Q: The target is a resolvase/invertase-type recombinase catalytic domain-containing protein from Prasinovirus, with this sequence: MQSIGEQLTERLEIGLKRYGHGVIVDSDTREWGTPENSWINMAVEEFLDGIIYVVADYIRKGRESEAGMSDLEKRYGPREADDNGLIMFITKNYNDMESPKHKMLLWNLFNMLLSCSRF

The starting design is a 68-residue minibinder: SSNMTAEQAQDAAFLEMVKVLDEVAKLKASGKRAEGERVAQEFYDFVQAFQNGTPEEQVRLIEERLAQ

Here is the predicted structure of the unmutated complex.
Amino acid sequence: MQSIGEQLTERLEIGLKRYGHGVIVDSDTREWGTPENSWINMAVEEFLDGIIYVVADYIRKGRESEAGMSDLEKRYGPREADDNGLIMFITKNYNDMESPKHKMLLWNLFNMLLSCSRF
Amino acid sequence: SSNMTAEQAQDAAFLEMVKVLDEVAKLKASGKRAEGERVAQEFYDFVQAFQNGTPEEQVRLIEERLAQ
């Protein structure tokens, strides 16, 4: 079982192998599409992805449950070609999630966005 | 005052978070970056007090916020 330090080392090594260099702090992050040269903007993108993944897991677990579908998916309606609309609907209505674990993860991720917005 | 439960207070705080994040985004997009940062900081302080509060304190804090 890996400590947090070991997990971070592994993440840095994946990047080193993929790109041929480690993280360069003095890089201009706008080269990766952030609106400003900001490592906080980079972190915001990861937190937004985290929100999408938590909602996706909520949907998947609802579909795997005995009920066959989460409460918020039932409210949204029929399946579409992809799940982007459903994900946005659930995100806008996360206070109504029946899953305490997913609801609290979203709350924490929203808190990370709030904290980043102070920079 | 109300007979709000602690669970209702938590639900109200979740709703407030979305409203604040939307307001901060709009302020920054309109060129009011410093105002957006101030709004975010003020709500951040509220959230810290709320999360550390007893159930009764959580109700009081959210009721005070909503009354403003």

Where do they meet?

A: Binder helices 1 and 2 lie against a mostly helical patch of the target, which includes the hydrophobic Y94, W107, F110 and L114 and runs out to S117, R118 and F119. Every structure and every effect on binding here is computed by a predictive model, not measured.

Q: With the starting design as the parent sequence, what does M17F/V47N do?

A: It is predicted to be very harmful. In the parent, M17 on helix 1 nestles among target W107, F110, N111 and L114, while V47 on helix 2 rests on W107. The mutant cannot be placed reliably. A rigid ring may fit badly where methionine bends, or asparagine may suit the tryptophan poorly, but the effects cannot be separated.

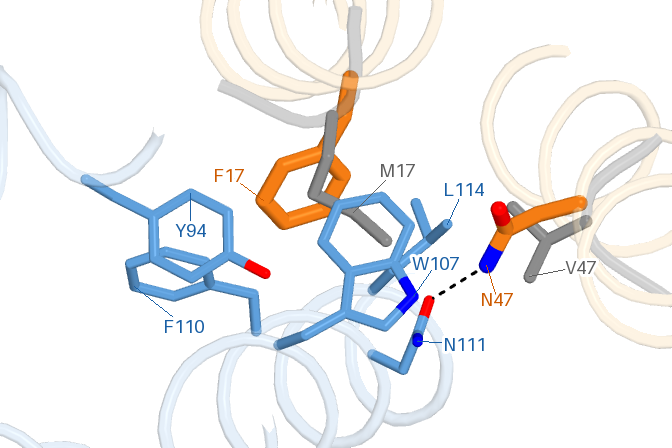
M17F/V47N near target Y94, W107, F110, N111 and L114, with old side chains gray, new ones orange and target residues blue. Throughout, dashed lines are the polar contacts of just the one model drawn; the text counts only contacts that most of the models share.

Q: What about A40D?

A: This is predicted to be severely harmful. A40, on helix 2, sits against target S117, and with aspartate the binding mode becomes uncertain. A larger, charged group probably lacks both room and water there.

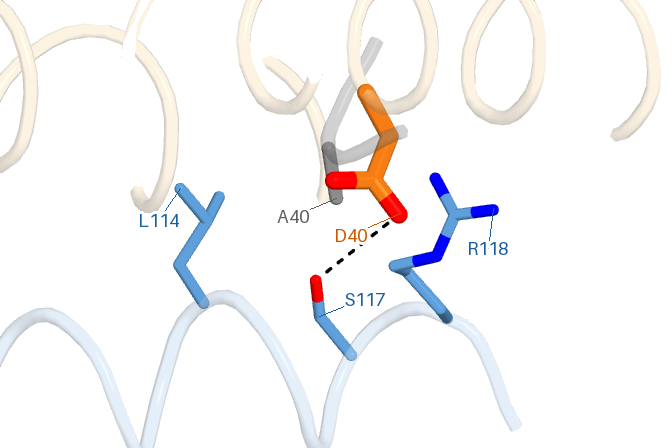
A40D with target L114, S117 and R118.

Q: And F43Y?

A: That mutation is predicted to be helpful, and it enters the parent sequence. Either ring on helix 2 leans on target L114. Elsewhere, binder D11, A13 and F14 gain contacts with target N95, W107 and F110 respectively. F14 loses its backbone hydrogen bond to target Y94 and its contact with K103, and binder M17 leaves target N111. The new hydroxyl has no evident partner, so the benefit may come from a shift in seating.

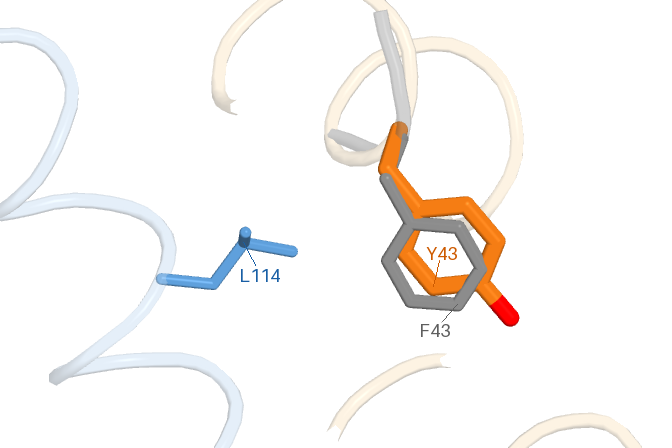
F43Y beside target L114.

Q: How does K32D/V47I fare?

A: The pair is predicted to be very harmful, leaving no dependable complex. Binder K32 lies in a loop without lasting target contact, whereas V47 touches target W107. Isoleucine might crowd that ring, or the charge reversal might unsettle the loop.

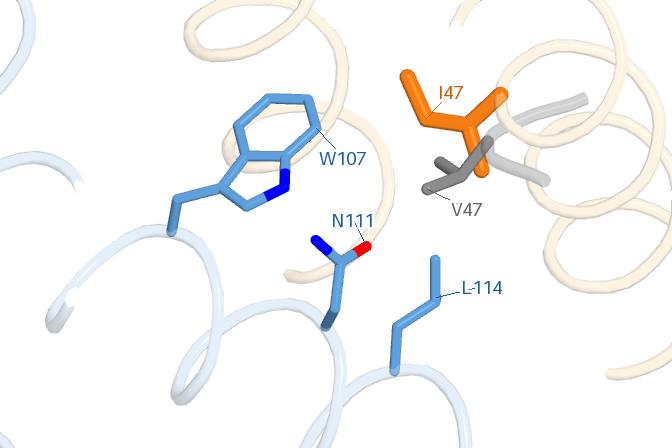
V47I with target W107, N111 and L114.

Q: What happens with Y44G?

A: It is predicted to be harmful. Y44 on helix 2 spans target L114, S115 and R118, while glycine only grazes L114. Binder A40 also loses target R118, although M17 regains target N111. Losing the ring's broad surface is the likely cost, and glycine can also loosen a helix.

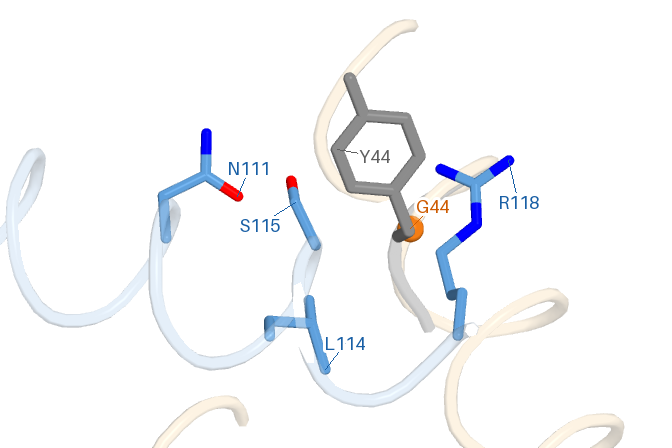
Y44G with target N111, L114, S115 and R118.

Q: And K28T?

A: The mutation is predicted to be strongly harmful. From helix 1, K28 hydrogen-bonds to the backbone of target S117, and the mutant has no convincing placement. Threonine is presumably too short to cover that distance.

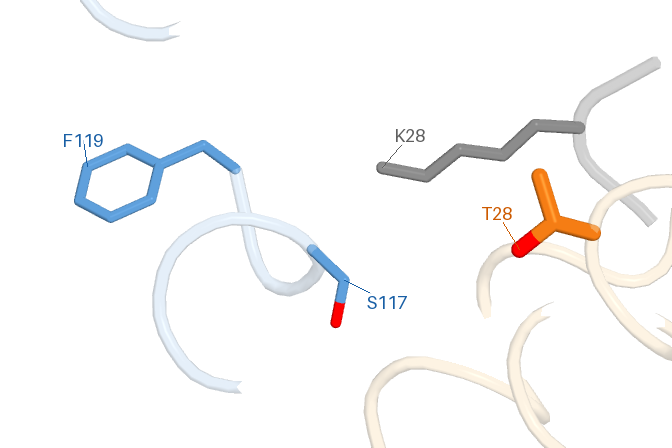
K28T near target S117 and F119.

Q: What does L15H do?

A: It is predicted to be harmless, performing about like the parent sequence, and is not kept. L15 on helix 1 only brushes target N95, and histidine makes no lasting contact, while binder M17 picks up target N111. The position seems peripheral.

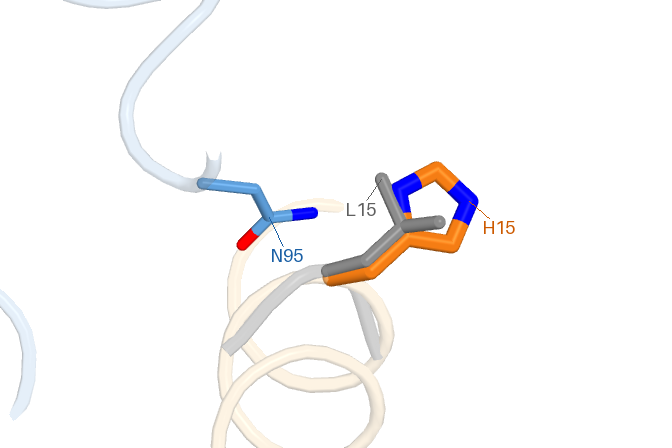
L15H near target N95.

Q: How about E37I?

A: This one is predicted to be helpful and joins F43Y in the parent sequence. Both side chains lie against target R118 and F119 from helix 2, but hydrophobic isoleucine may better suit the phenyl ring and the arginine's carbon chain. Binder K28 adds a hydrogen bond to the target F119 backbone and M17 regains target N111, while Q41 stops resting on target R118.

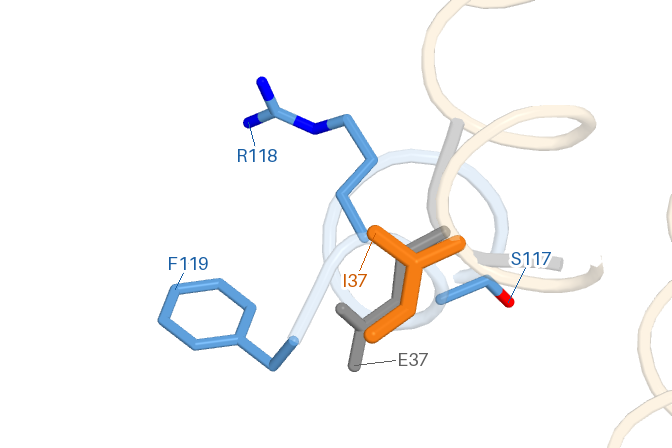
E37I with target S117, R118 and F119.

Q: What is the call on F14I/L21H?

A: It is predicted to be very harmful, with no reliable arrangement on the target. Both positions are on helix 1, where F14 fits among target Y94, L106, W107 and F110, and L21 covers target L113 and L114. Removing a ring from the aromatic cluster or bringing polar histidine to the leucines could each be responsible.

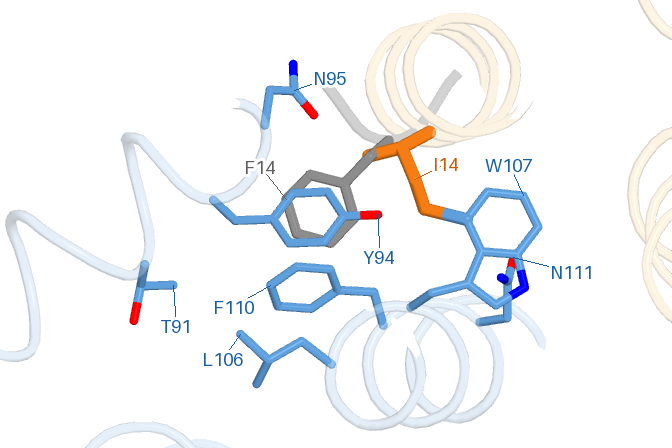
F14I with target T91, Y94, N95, L106, W107, F110 and N111.

Q: And E7W?

A: That is predicted to be harmful. E7, early in helix 1, scarcely reaches target K103, and tryptophan finds no stable partner. The contacts explain little, though a loose attraction to the lysine may be lost.

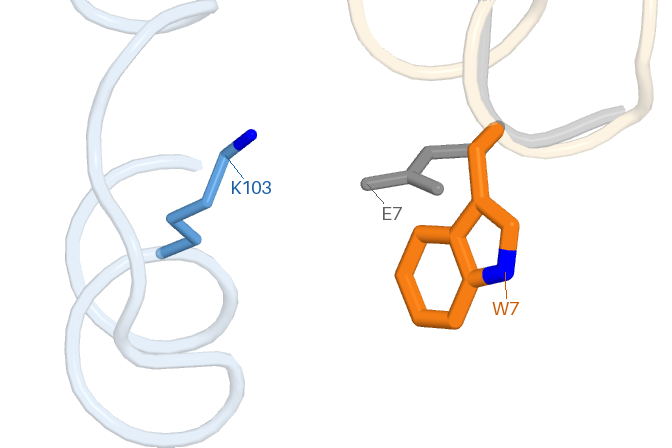
E7W near target K103.

Q: What does Y44R do?

A: Arginine here is predicted to be highly harmful. It hydrogen-bonds to target S115 and still touches R118, but gives up tyrosine's contact with L114 and brings a positive charge beside R118. Binder K28 and I37 both lose target F119. Repulsion and poorer packing plausibly outweigh the new bond.

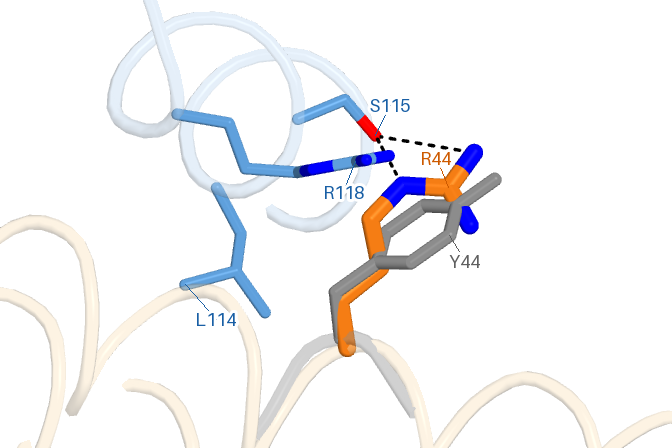
Y44R with target L114, S115 and R118.

Q: How does A40V fare?

A: It is predicted to be very harmful. In the parent sequence, A40 lies against target S117 and R118, and valine leaves the complex poorly defined. Since uncharged valine fares badly just as aspartate does, size is the likelier shared problem.

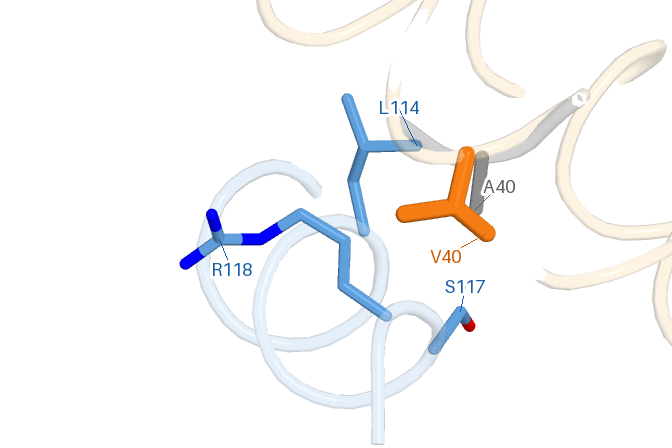
A40V laid onto the parent's pose, with target L114, S117 and R118.

Q: What about I37Q/Y44F?

A: Together they are predicted to be harmful. Glutamine keeps isoleucine's contact with target F119 and bonds to its backbone, but leaves R118. Phenylalanine retains tyrosine's contacts with target L114, S115 and R118. Binder K28 loses its bond to target F119, and binder F50 leaves target W107. The contact changes hint at position 37, but the missing hydroxyl may matter too.

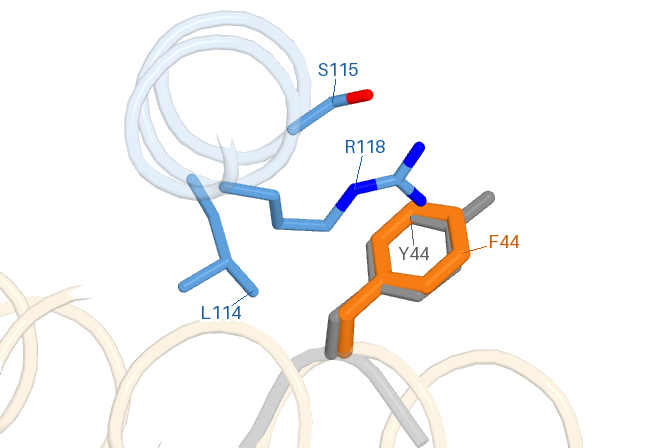
Y44F with target L114, S115 and R118.

Q: And A13T/V20F?

A: This helix 1 pair is predicted to be severely harmful. Threonine touches target W107 as alanine does, while phenylalanine loses valine's faint contact with target L114. Binder I37 also slips off target R118. These modest changes do not explain so large a drop.

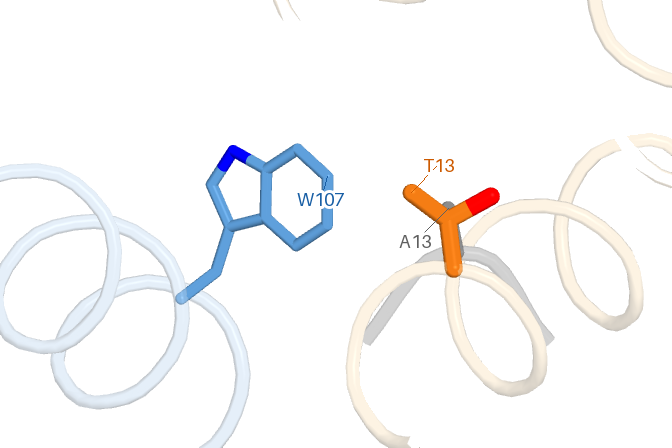
A13T beside target W107.

Q: What does K28T do in the current parent sequence?

A: Again it is predicted to be strongly harmful. Lysine now bonds to the backbones of target S117 and F119, and threonine gives no trustworthy complex, consistent with a need for lysine's reach.

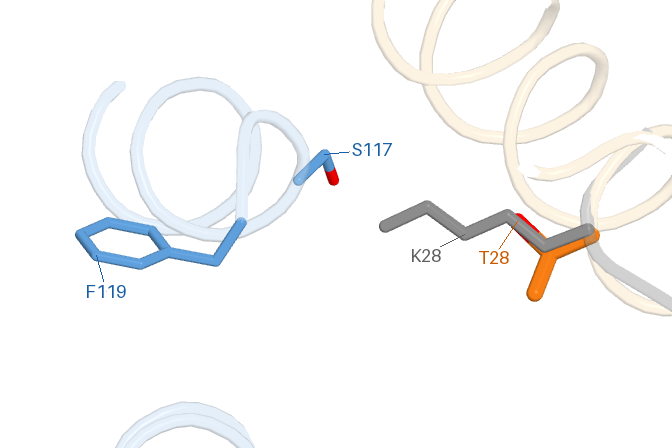
K28T laid onto the parent's pose, with target S117 and F119.

Q: How about V47T/R65Y?

A: The pair is predicted to be helpful, and both mutations are carried forward. Threonine, similar to valine in shape, stays on target W107 and adds a hydrogen bond to N111. Binder Q48 also bonds to that asparagine, Y44 settles against it, and Q41 again rests on target R118. On helix 3, neither R65 nor Y65 holds a target contact. Threonine is thus the more plausible contributor, although no mutant isolates it.

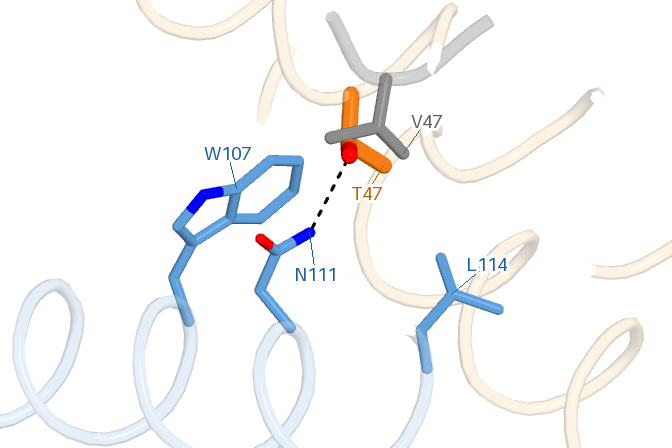
V47T with target W107, N111 and L114.

Q: What happens with L21A/I37L?

A: It is predicted to be very harmful, and the binder's position becomes uncertain. Alanine probably cannot fill the space L21 occupies against target L113 and L114. Leucine branches differently from I37 and may fit target R118 and F119 less well. Either could account for the loss.

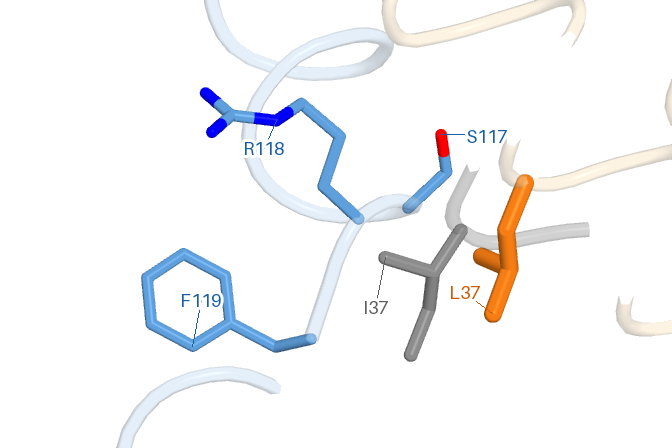
I37L with target S117, R118 and F119.

Q: And A40M?

A: Methionine is predicted to be highly harmful, with no credible binding mode. Even a flexible side chain seems too large for the gap where alanine meets target S117 and R118.

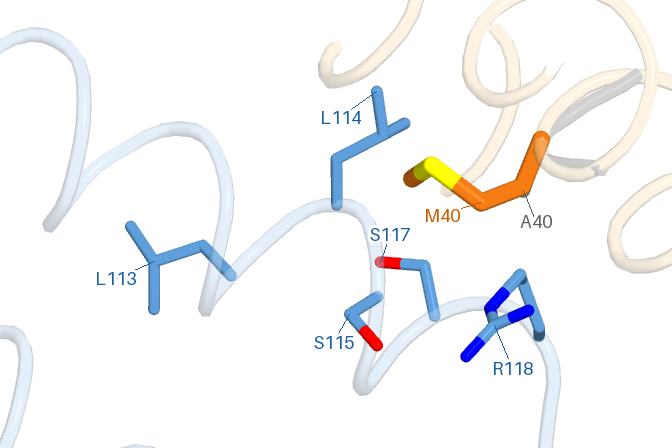
A40M laid onto the parent's pose, with target L113, L114, S115, S117 and R118.

Q: What does A13F/Q48H do?

A: The combination is predicted to be very harmful and yields no reliable complex. A13 sits against target W107, where a phenyl ring may clash. Q48 on helix 2 hydrogen-bonds to target N111, which histidine may be unable to reproduce. Their separate effects are unknown.

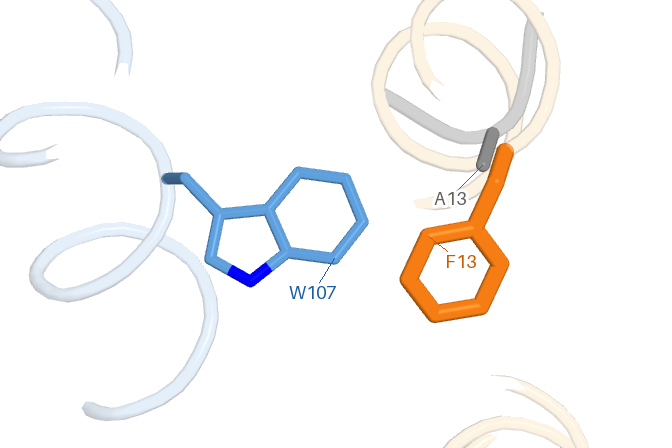
A13F beside target W107.

Q: Which design comes out best?

A: The one carrying E37I/F43Y/V47T/R65Y, which has a confidently modelled interface and is predicted to be far better than the start: SSNMTAEQAQDAAFLEMVKVLDEVAKLKASGKRAEGIRVAQEYYDFTQAFQNGTPEEQVRLIEEYLAQ

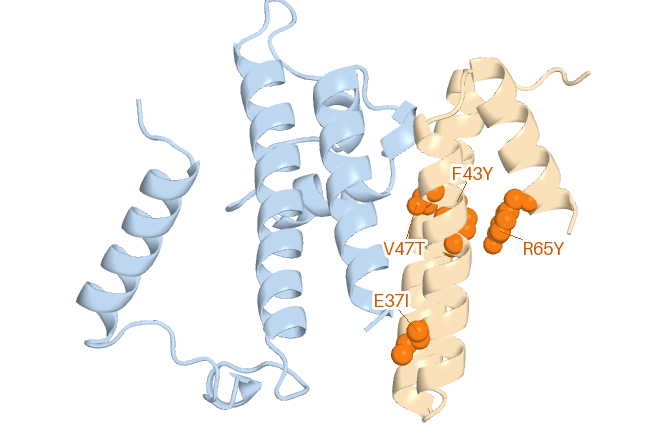
The final complex, with the target pale blue, the binder pale orange and side chains that differ from the start as orange spheres.

Q: What does this target want from a binder?

A: The predictions favor a hydrophobic face on helix 1, with binder F14, M17, V18 and L21 covering the target's Y94, W107, F110, L113 and L114. Support for those side chains comes from contacts and paired mutations only. On helix 2, they favor tyrosine at 43 against target L114 and an aromatic ring at 44 across target L114, S115 and R118.

Near the target's C-terminus, they favor isoleucine at binder position 37, a residue as small as alanine at 40, and a long hydrogen-bond donor such as lysine at 28. Polar partners complete the modelled interface: binder T47 and Q48 bond to target N111, while binder D11 and R33 form salt bridges with target K103 and E36 respectively.

The predictions argue against enlarging position 40, shortening 28, and either stripping the side chain from 44 or giving it a positive charge beside target R118. Less certainly, they also disfavor extra bulk at binder position 13 and a small or polar residue at 21.